# Mutating a nanobody against Blautia Cmr5

The starting design is a nanobody (VHH) modelled against the helical face of Cmr5, a CRISPR type III-B/RAMP module-associated protein from Blautia.

Target sequence: MKNNEKFQTDVEMVPKALRDQAQTREPEEEAIGLYRKFTTTKQEPVRLAAALRGFFLPEAEDQEKEAYGIYLKSRIRPAVEALIDGDDVEKLEELESLGWLDGKNLDSFIRIARQKQKNAALVWFLHLKKEKNGFKDRDFSL

Starting nanobody: EVQLVESGGGLVQAGGSLRLSCVASGITEESFMMAWYRQPPGNERDWVATIIDDDTYYADSVKGRFTVSRDNAKNTLYLQMNSLEPEDTATYYCWDPLQRIWGQGTLVTVSS

Folding the sequences together gives this model.
């Protein structure tokens, strides 16, 4: 908690470094390297970044993707915060399609996106909230 | 040589309980994450429960009935299974993602 700003900064910088390394390697070697980093690092921001990149990498093996998924779901709040920091609506949409973003956390994510001034993520969360509540509002609206 | 050995499986009537153990040998560093999986007869392996540091996570089908825990001094992962149902019949495996190894499994049969 006390290092939330540092954690978010580290998470943003780590994905860039991982992406730069991947551009010089074949996709299969990137998947192997990400999984090795995920399982061996002692730094939670690095583990989270490796899981976020590795989970969405098509070359990840099924067993690796399952391990990433279990980890990300268990750390869903910091995972979503990292995606908000990157304004990464595409990955946010994927997590929603998997059912990992339940309605109980939606207001919290909206507040974080607004506080961090991440406009694409904020608009996306506001739209998602409207869709989830729109049928209720419509029922009472005349 | 790193090995995971499961034990504690057996035949039990529905409603009963079993406690599985998974002992790790040859481990020089503790994995941050360990998991239990099960493979029902004729089906693919399914995730059951995971422990990450001190936090535990469960598949919906076992929530409230199963408890995963570990004793790092003994290098042992546990699965306490209560209120067993015939659908819980499977070979149970422990999995260590750091070592990239599976145990050989222990069979649990729940009779109606």
């Amino acid at each position: 908690m006390k290092n939330n700003e540092k954690f978010q900064t580290d998470v943003e910088m780590v994905p860039k470094a991982l992406r730069d390394q991947a551009q010089t390697r074949e996709p299969e070697e990137e998947a192997i390297g990400l999984y090795r980093k995920f399982t061996t690092t002692k730094q939670e921001p690095v583990r989270l970044a490796a899981a976020l990149r590795g989970f969405f990498l098509p070359e990840a093996e099924d067993q690796e993707k399952e391990a990433y998924g279990i980890y990300l779901k268990s750390r869903i709040r910091p995972a979503v915060e990292a995606l908000i920091d990157g304004d990464d609506v595409e990955k946010l949409e994927e997590l929603e399609s998997l059912g990992w973003l339940d309605g109980k956390n939606l207001d919290s994510f909206i507040r974080i996106a607004r506080q961090k001034q991440k406009n694409a993520a904020l608009v996306w969360f506001l739209h998602l909230k409207k869709e989830k509540n729109g049928f209720k509002d419509r029922d009472f609206s005349l | 040589e790193v090995q995971l050995v499961e034990s504690g499986g057996g035949l039990v009537q529905a409603g009963g309980s079993l406690r599985l153990s998974c002992v790790a040998s040859g481990i020089t560093e503790e994995s941050f994450m360990m998991a239990w999986y099960r493979q029902p007869p004729g089906n693919e392996r399914d995730w059951v429960a995971t422990i990450i540091d001190d936090d535990t996570y469960y598949a919906d089908s076992v929530k409230g009935r199963f408890t995963v825990s570990r004793d790092n001094a003994k290098n042992t992962l546990y699965l306490q299974m209560n209120s067993l149902e015939p659908e819980d019949t499977a070979t149970y495996y422990c999995w260590d993602p750091l070592q990239r190894i599976w145990g050989q499994g222990t069979l649990v049969t729940v009779s109606s």

Numbering runs sequentially along each chain, not by an antibody scheme. Every structure here is computed, and every effect comes from comparing modelled interfaces, not from measurement.

The nanobody's CDR1 sets Phe32 against target Phe38, Thr39, Arg47 and Tyr71, while CDR2 reaches Tyr71, Ser74 and Arg75. CDR3 covers target Tyr35, Thr39 and Gln63 and forms salt bridges to Glu61 and Glu64. Framework residues touch Glu66 and Ile70. Each candidate is built on, and compared with, the incumbent: the best design so far.

## Pro97Val

Problem: What impact does Pro97Val have on predicted binding strength?

Solution: Predicted strength decreases. Pro97, in CDR3, only grazes target Tyr35 and Thr39, and the valine candidate has no reliable pose. Proline restricts the backbone, so its value may lie in shaping the loop. The starting design remains the incumbent.

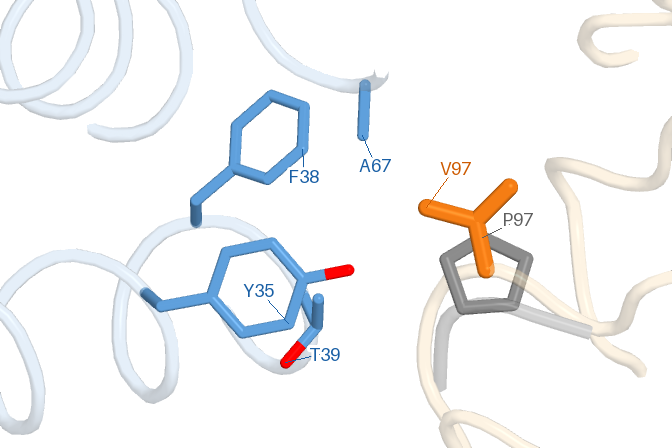
Pro97Val on the earlier pose near target Tyr35, Phe38, Thr39 and Ala67, with the old side chain gray, the new one orange and target residues blue. These views use one predicted model apiece and draw its polar contacts as dashes; the text counts only contacts that most of the models share.

## Ile52Glu

Problem: How does modelled binding shift, if at all, with Ile52Glu?

Solution: It shifts sharply downward in the model. Ile52, in CDR2, rests on target Tyr71, whereas the glutamate candidate cannot be placed with confidence. A carboxylate is costly to shield from water and probably suits that ring poorly. Ile52 stays.

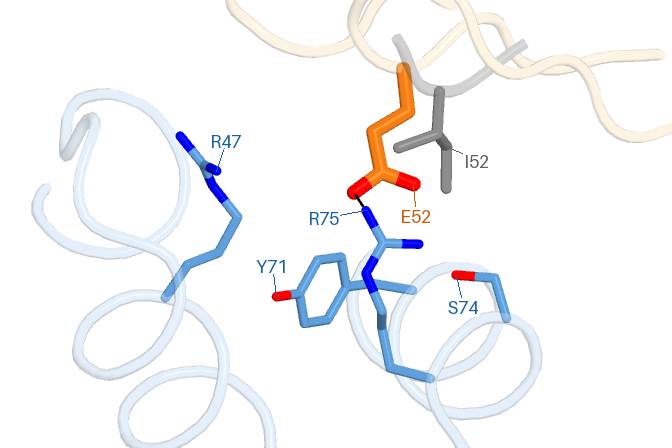
Ile52Glu with target Arg47, Tyr71, Ser74 and Arg75.

## Phe32Tyr

Problem: What effect does Phe32Tyr have on predicted affinity?

Solution: Predicted affinity decreases greatly. Phe32 nestles among target Phe38, Thr39, Arg47 and Tyr71, but with tyrosine the pose becomes uncertain. The added hydroxyl may find neither room nor a hydrogen-bond partner there. The mutation is dropped.

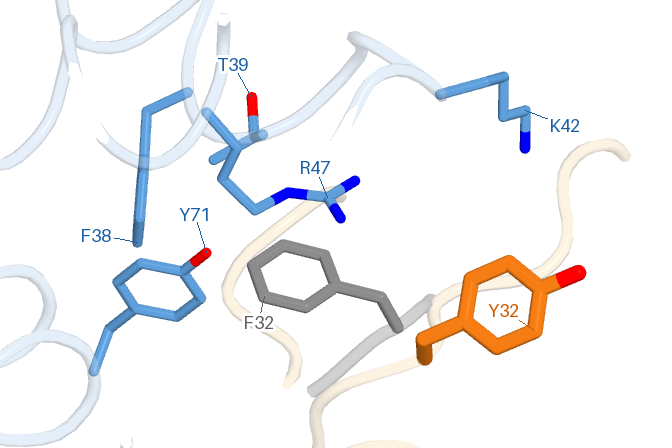
Phe32Tyr on the earlier pose, with target Phe38, Thr39, Lys42, Arg47 and Tyr71.

## Asp55Leu

Problem: Is predicted binding preserved in the Asp55Leu candidate?

Solution: No, it is predicted to be reduced. Asp55, in CDR2, forms a salt bridge with target Arg75. Leucine has no charge to offer, which plausibly explains why no dependable pose emerges. Asp55 is retained.

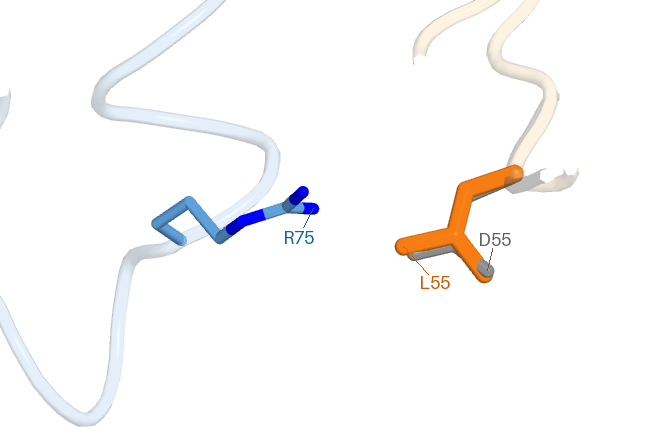
Asp55Leu on the earlier pose, beside target Arg75.

## Leu98Phe

Problem: Does computed binding rise after Leu98Phe?

Solution: No, computed binding falls. Leu98, in CDR3, lies against target Thr39 and Thr40, and the phenylalanine candidate has no settled placement. A rigid ring may be too bulky for this stretch of helix. The incumbent stands.

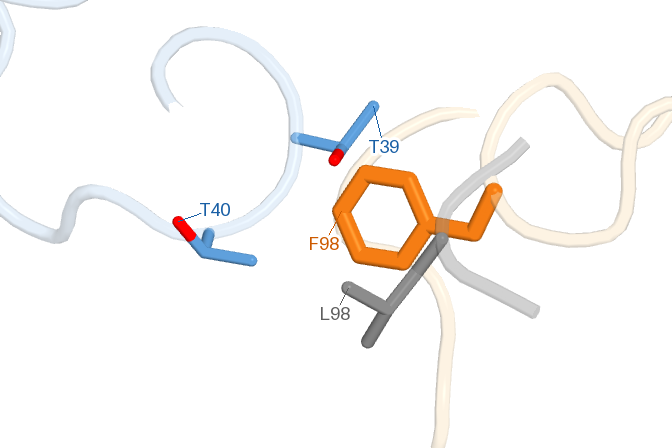
Leu98Phe with target Thr39 and Thr40.

## Leu98Ala

Problem: How does Leu98Ala affect the predicted thermodynamic favourability of binding?

Solution: Predicted favourability goes up substantially. Alanine keeps leucine's contact with target Thr39 and gives up Thr40. Elsewhere in CDR3, Trp95 now meets target Glu66 and Pro97 meets Ala67. Together with the phenylalanine result, this suggests that a small side chain lets the loop seat better. This candidate becomes the incumbent.

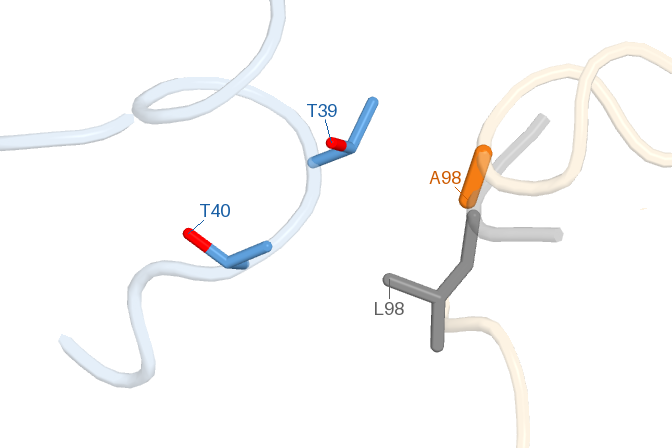
Leu98Ala with target Thr39 and Thr40.

## Met33Tyr

Problem: What does Met33Tyr do to predicted binding strength?

Solution: Predicted strength decreases steeply. In the incumbent, Met33 of CDR1 fits against target Phe38, Ala67 and Ile70, while the tyrosine candidate lacks a trustworthy pose. Flexible methionine can probably follow this nonpolar surface better than a broad ring can. Met33 stays.

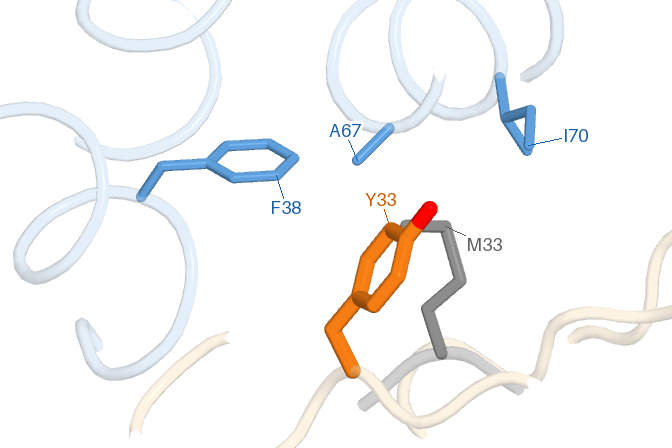
Met33Tyr with target Phe38, Ala67 and Ile70.

## Asp53Trp

Problem: Which way, if either, does modelled binding move with Asp53Trp?

Solution: Modelled binding moves far downward. Asp53, in CDR2, scarcely reaches target Arg75. Tryptophan hydrogen-bonds to the backbone of target Thr39 and leans on Lys42, but the pose shifts.

Binder Ile52 gains target Arg47 and Tyr57 gains packing against Arg75, while Phe32 loses Tyr71 and Trp95 loses Ala67. Binder Asp55 exchanges its Arg75 salt bridge for a place near the like-charged Glu44. The costs apparently outweigh the new contacts, and the mutation is dropped.

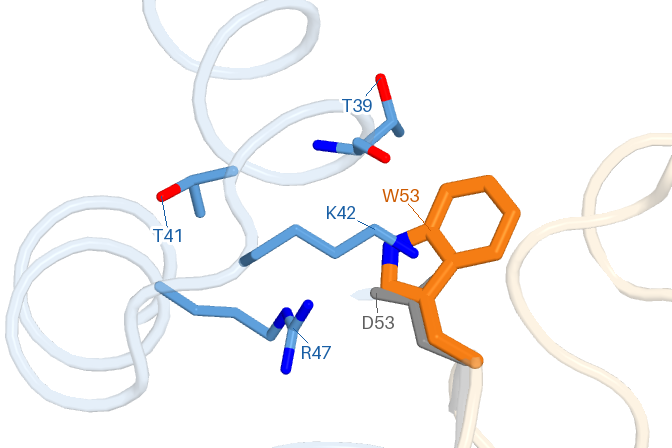
Asp53Trp, with the old binder laid onto the new pose, near target Thr39, Thr41, Lys42 and Arg47.

## Ile52Asn

Problem: How does Ile52Asn bear on the expected affinity for the target?

Solution: Expected affinity decreases greatly. Isoleucine's contact with target Tyr71 gives way to an uncertain pose. Asparagine is neutral yet fails as glutamate does, which points to the loss of nonpolar packing more than to charge alone. Ile52 stays.

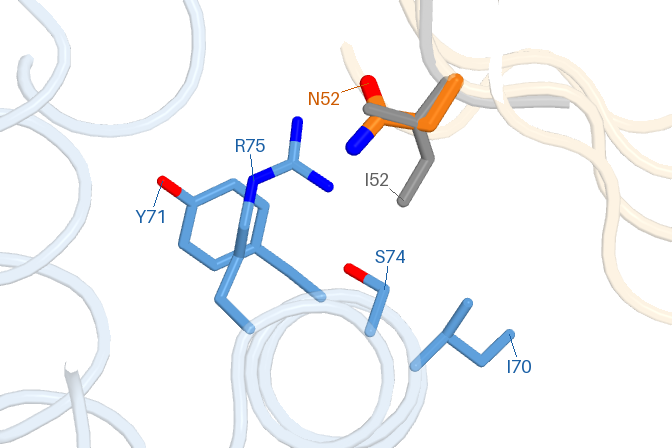
Ile52Asn on the earlier pose, with target Ile70, Tyr71, Ser74 and Arg75.

## Asp53Ser

Problem: Does the Asp53Ser candidate preserve predicted binding?

Solution: No, predicted binding is much reduced. Asp53 only brushes target Arg75, yet serine leaves the complex without a convincing pose. So faint a contact does not explain the loss. Since both a small and a large replacement fail, aspartate may support the shape of CDR2. It is kept.

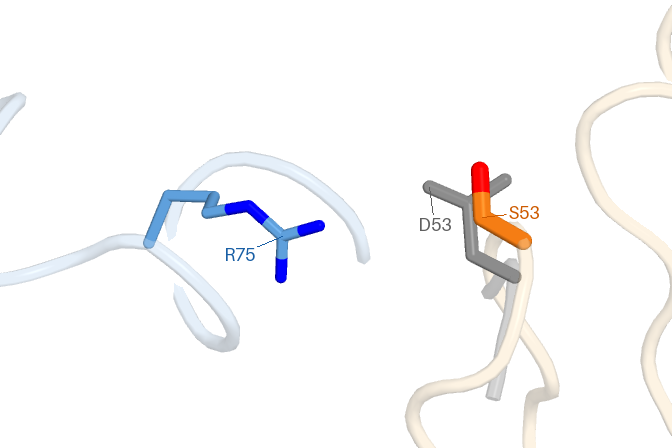
Asp53Ser beside target Arg75.

## Ile52Phe

Problem: Is binding computed to rise after Ile52Phe?

Solution: No, it is computed to fall a long way. Where isoleucine sits against target Tyr71, phenylalanine yields no reliable placement. Being hydrophobic is apparently not enough: all three replacements suggest a need for a compact, nonpolar side chain. The incumbent is unchanged.

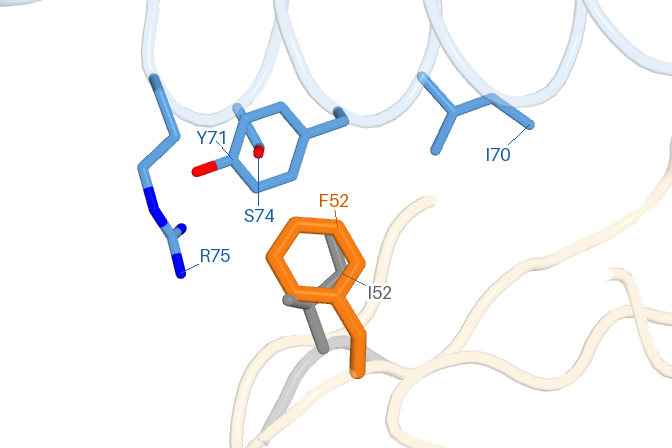
Ile52Phe with target Ile70, Tyr71, Ser74 and Arg75.

## Phe32Ile

Problem: How is the modelled favourability of binding affected by Phe32Ile?

Solution: It goes up in the model. The pose shifts, and position 32 trades target Phe38, Thr39, Arg47 and Tyr71 for Lys42, whose long carbon chain can suit an aliphatic partner. Binder Met33 gains target Thr39 and loses Ala67, Ile52 gains Arg47, and Tyr57 packs against Arg75. The hydrogen bond from binder Tyr37 to Glu66 disappears, as does Asp55's salt bridge with Arg75.

Given the tyrosine result, less bulk here may allow a better overall fit, though no single contact explains the gain. The new incumbent carries Phe32Ile+Leu98Ala.

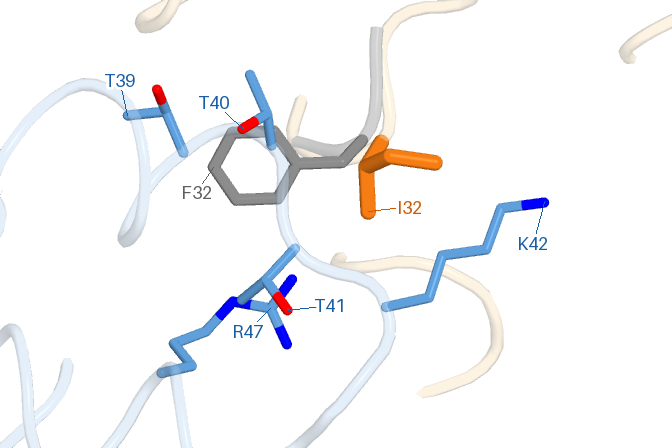
Phe32Ile, with the old binder laid onto the new pose, near target Thr39, Thr40, Thr41, Lys42 and Arg47.

## Asp53Trp

Problem: On this incumbent, what impact does Asp53Trp have on predicted binding strength?

Solution: Predicted strength decreases heavily. Asp53 now has no consistent contact with the target, yet tryptophan leaves the pose unresolved. Contacts cannot account for this, and a role in loop shape remains a possibility. Asp53 is retained.

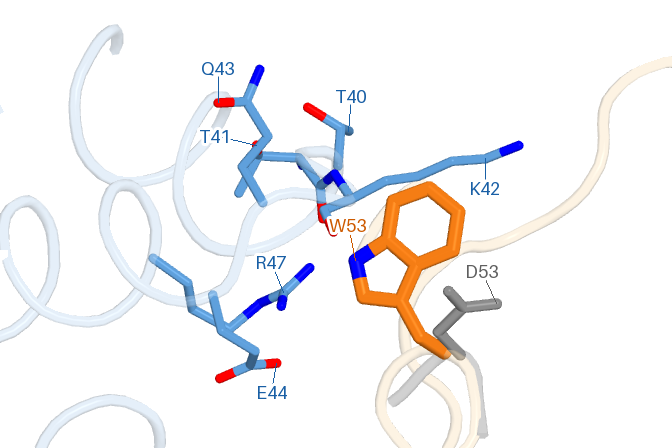
Asp53Trp on the earlier pose, with target Thr40, Thr41, Lys42, Gln43, Glu44 and Arg47.

## Met33Tyr

Problem: With Ile32 in place, how does computed binding shift, if at all, with Met33Tyr?

Solution: Computed binding shifts downward. Methionine touches target Phe38 and Thr39. Tyrosine keeps Phe38, loses Thr39, and both packs against Ala67 and hydrogen-bonds to its backbone. Binder Tyr37 recovers its bond to Glu66, and Trp95 gains Ala67. These added contacts do not explain the decline; the rigid ring may simply fit less well in either pose. Met33 stays.

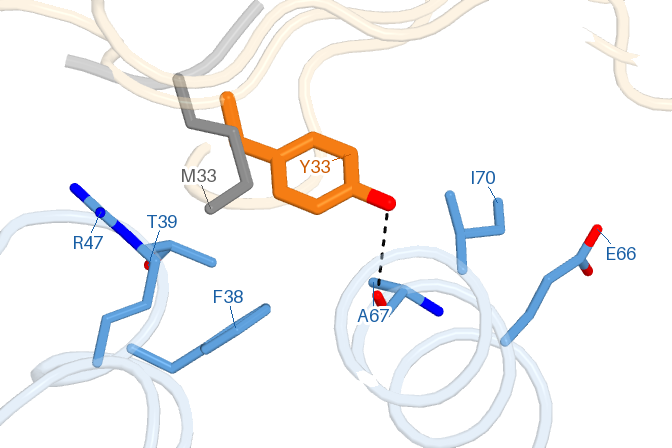
Met33Tyr with target Phe38, Thr39, Arg47, Glu66, Ala67 and Ile70.

## Arg100Lys

Problem: What effect does Arg100Lys have on the predicted affinity for the target?

Solution: Predicted affinity increases. At this CDR3 position, arginine and lysine both lie against target Tyr35 and Glu64 and form salt bridges with Glu61 and Glu64. Positive charge suits that acidic pair, but the unchanged contacts leave lysine's advantage unexplained. The mutation is carried forward.

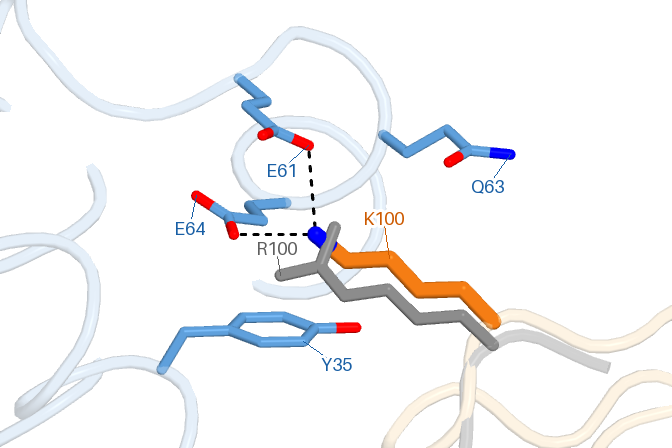
Arg100Lys with target Tyr35, Glu61, Gln63 and Glu64.

## Phe32Ile+Leu98Ala+Arg100Lys

The best design overall combines these three mutations. It is predicted to bind far better than the start, and its interface is modelled with confidence.

Final nanobody: EVQLVESGGGLVQAGGSLRLSCVASGITEESIMMAWYRQPPGNERDWVATIIDDDTYYADSVKGRFTVSRDNAKNTLYLQMNSLEPEDTATYYCWDPAQKIWGQGTLVTVSS

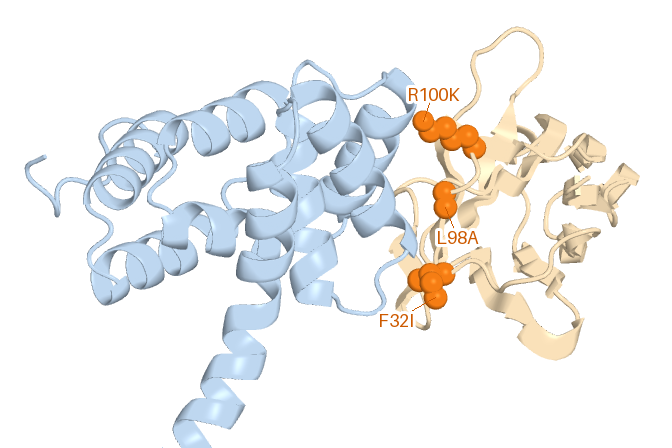
The whole final complex, with the target pale blue, the binder pale orange and the side chains that differ from the start as orange spheres.

## What Cmr5 wants from a binder

In CDR3, the predictions favor a small residue at 98 against target Thr39 and a positive one at 100, preferably lysine, for Glu61 and Glu64. They also favor keeping Pro97, whose backbone hydrogen-bonds to target Tyr35 in the final model.

In CDR1 and CDR2, they favor nonpolar side chains without rings: Ile32 by target Lys42, Met33 on Phe38 and Thr39, and Ile52 on Arg47 and Tyr71. Asp53 is worth keeping despite its lack of contact. Asp55 beats leucine in the starting pose, but it ends up near the like-charged target Glu44, where no alternative is tested.

Unmutated residues complete the modelled interface: binder Tyr37 hydrogen-bonds to target Glu66, Trp47 covers Ile70, Tyr57 lies on Ser74 and Arg75, and Trp95 meets Gln63.

The predictions disfavor new aromatic bulk at binder positions 32, 33, 52, 53 and 98, polar residues at 52, and serine at 53. On this surface, a smaller side chain that lets its neighbours settle can do better than a larger one that touches more.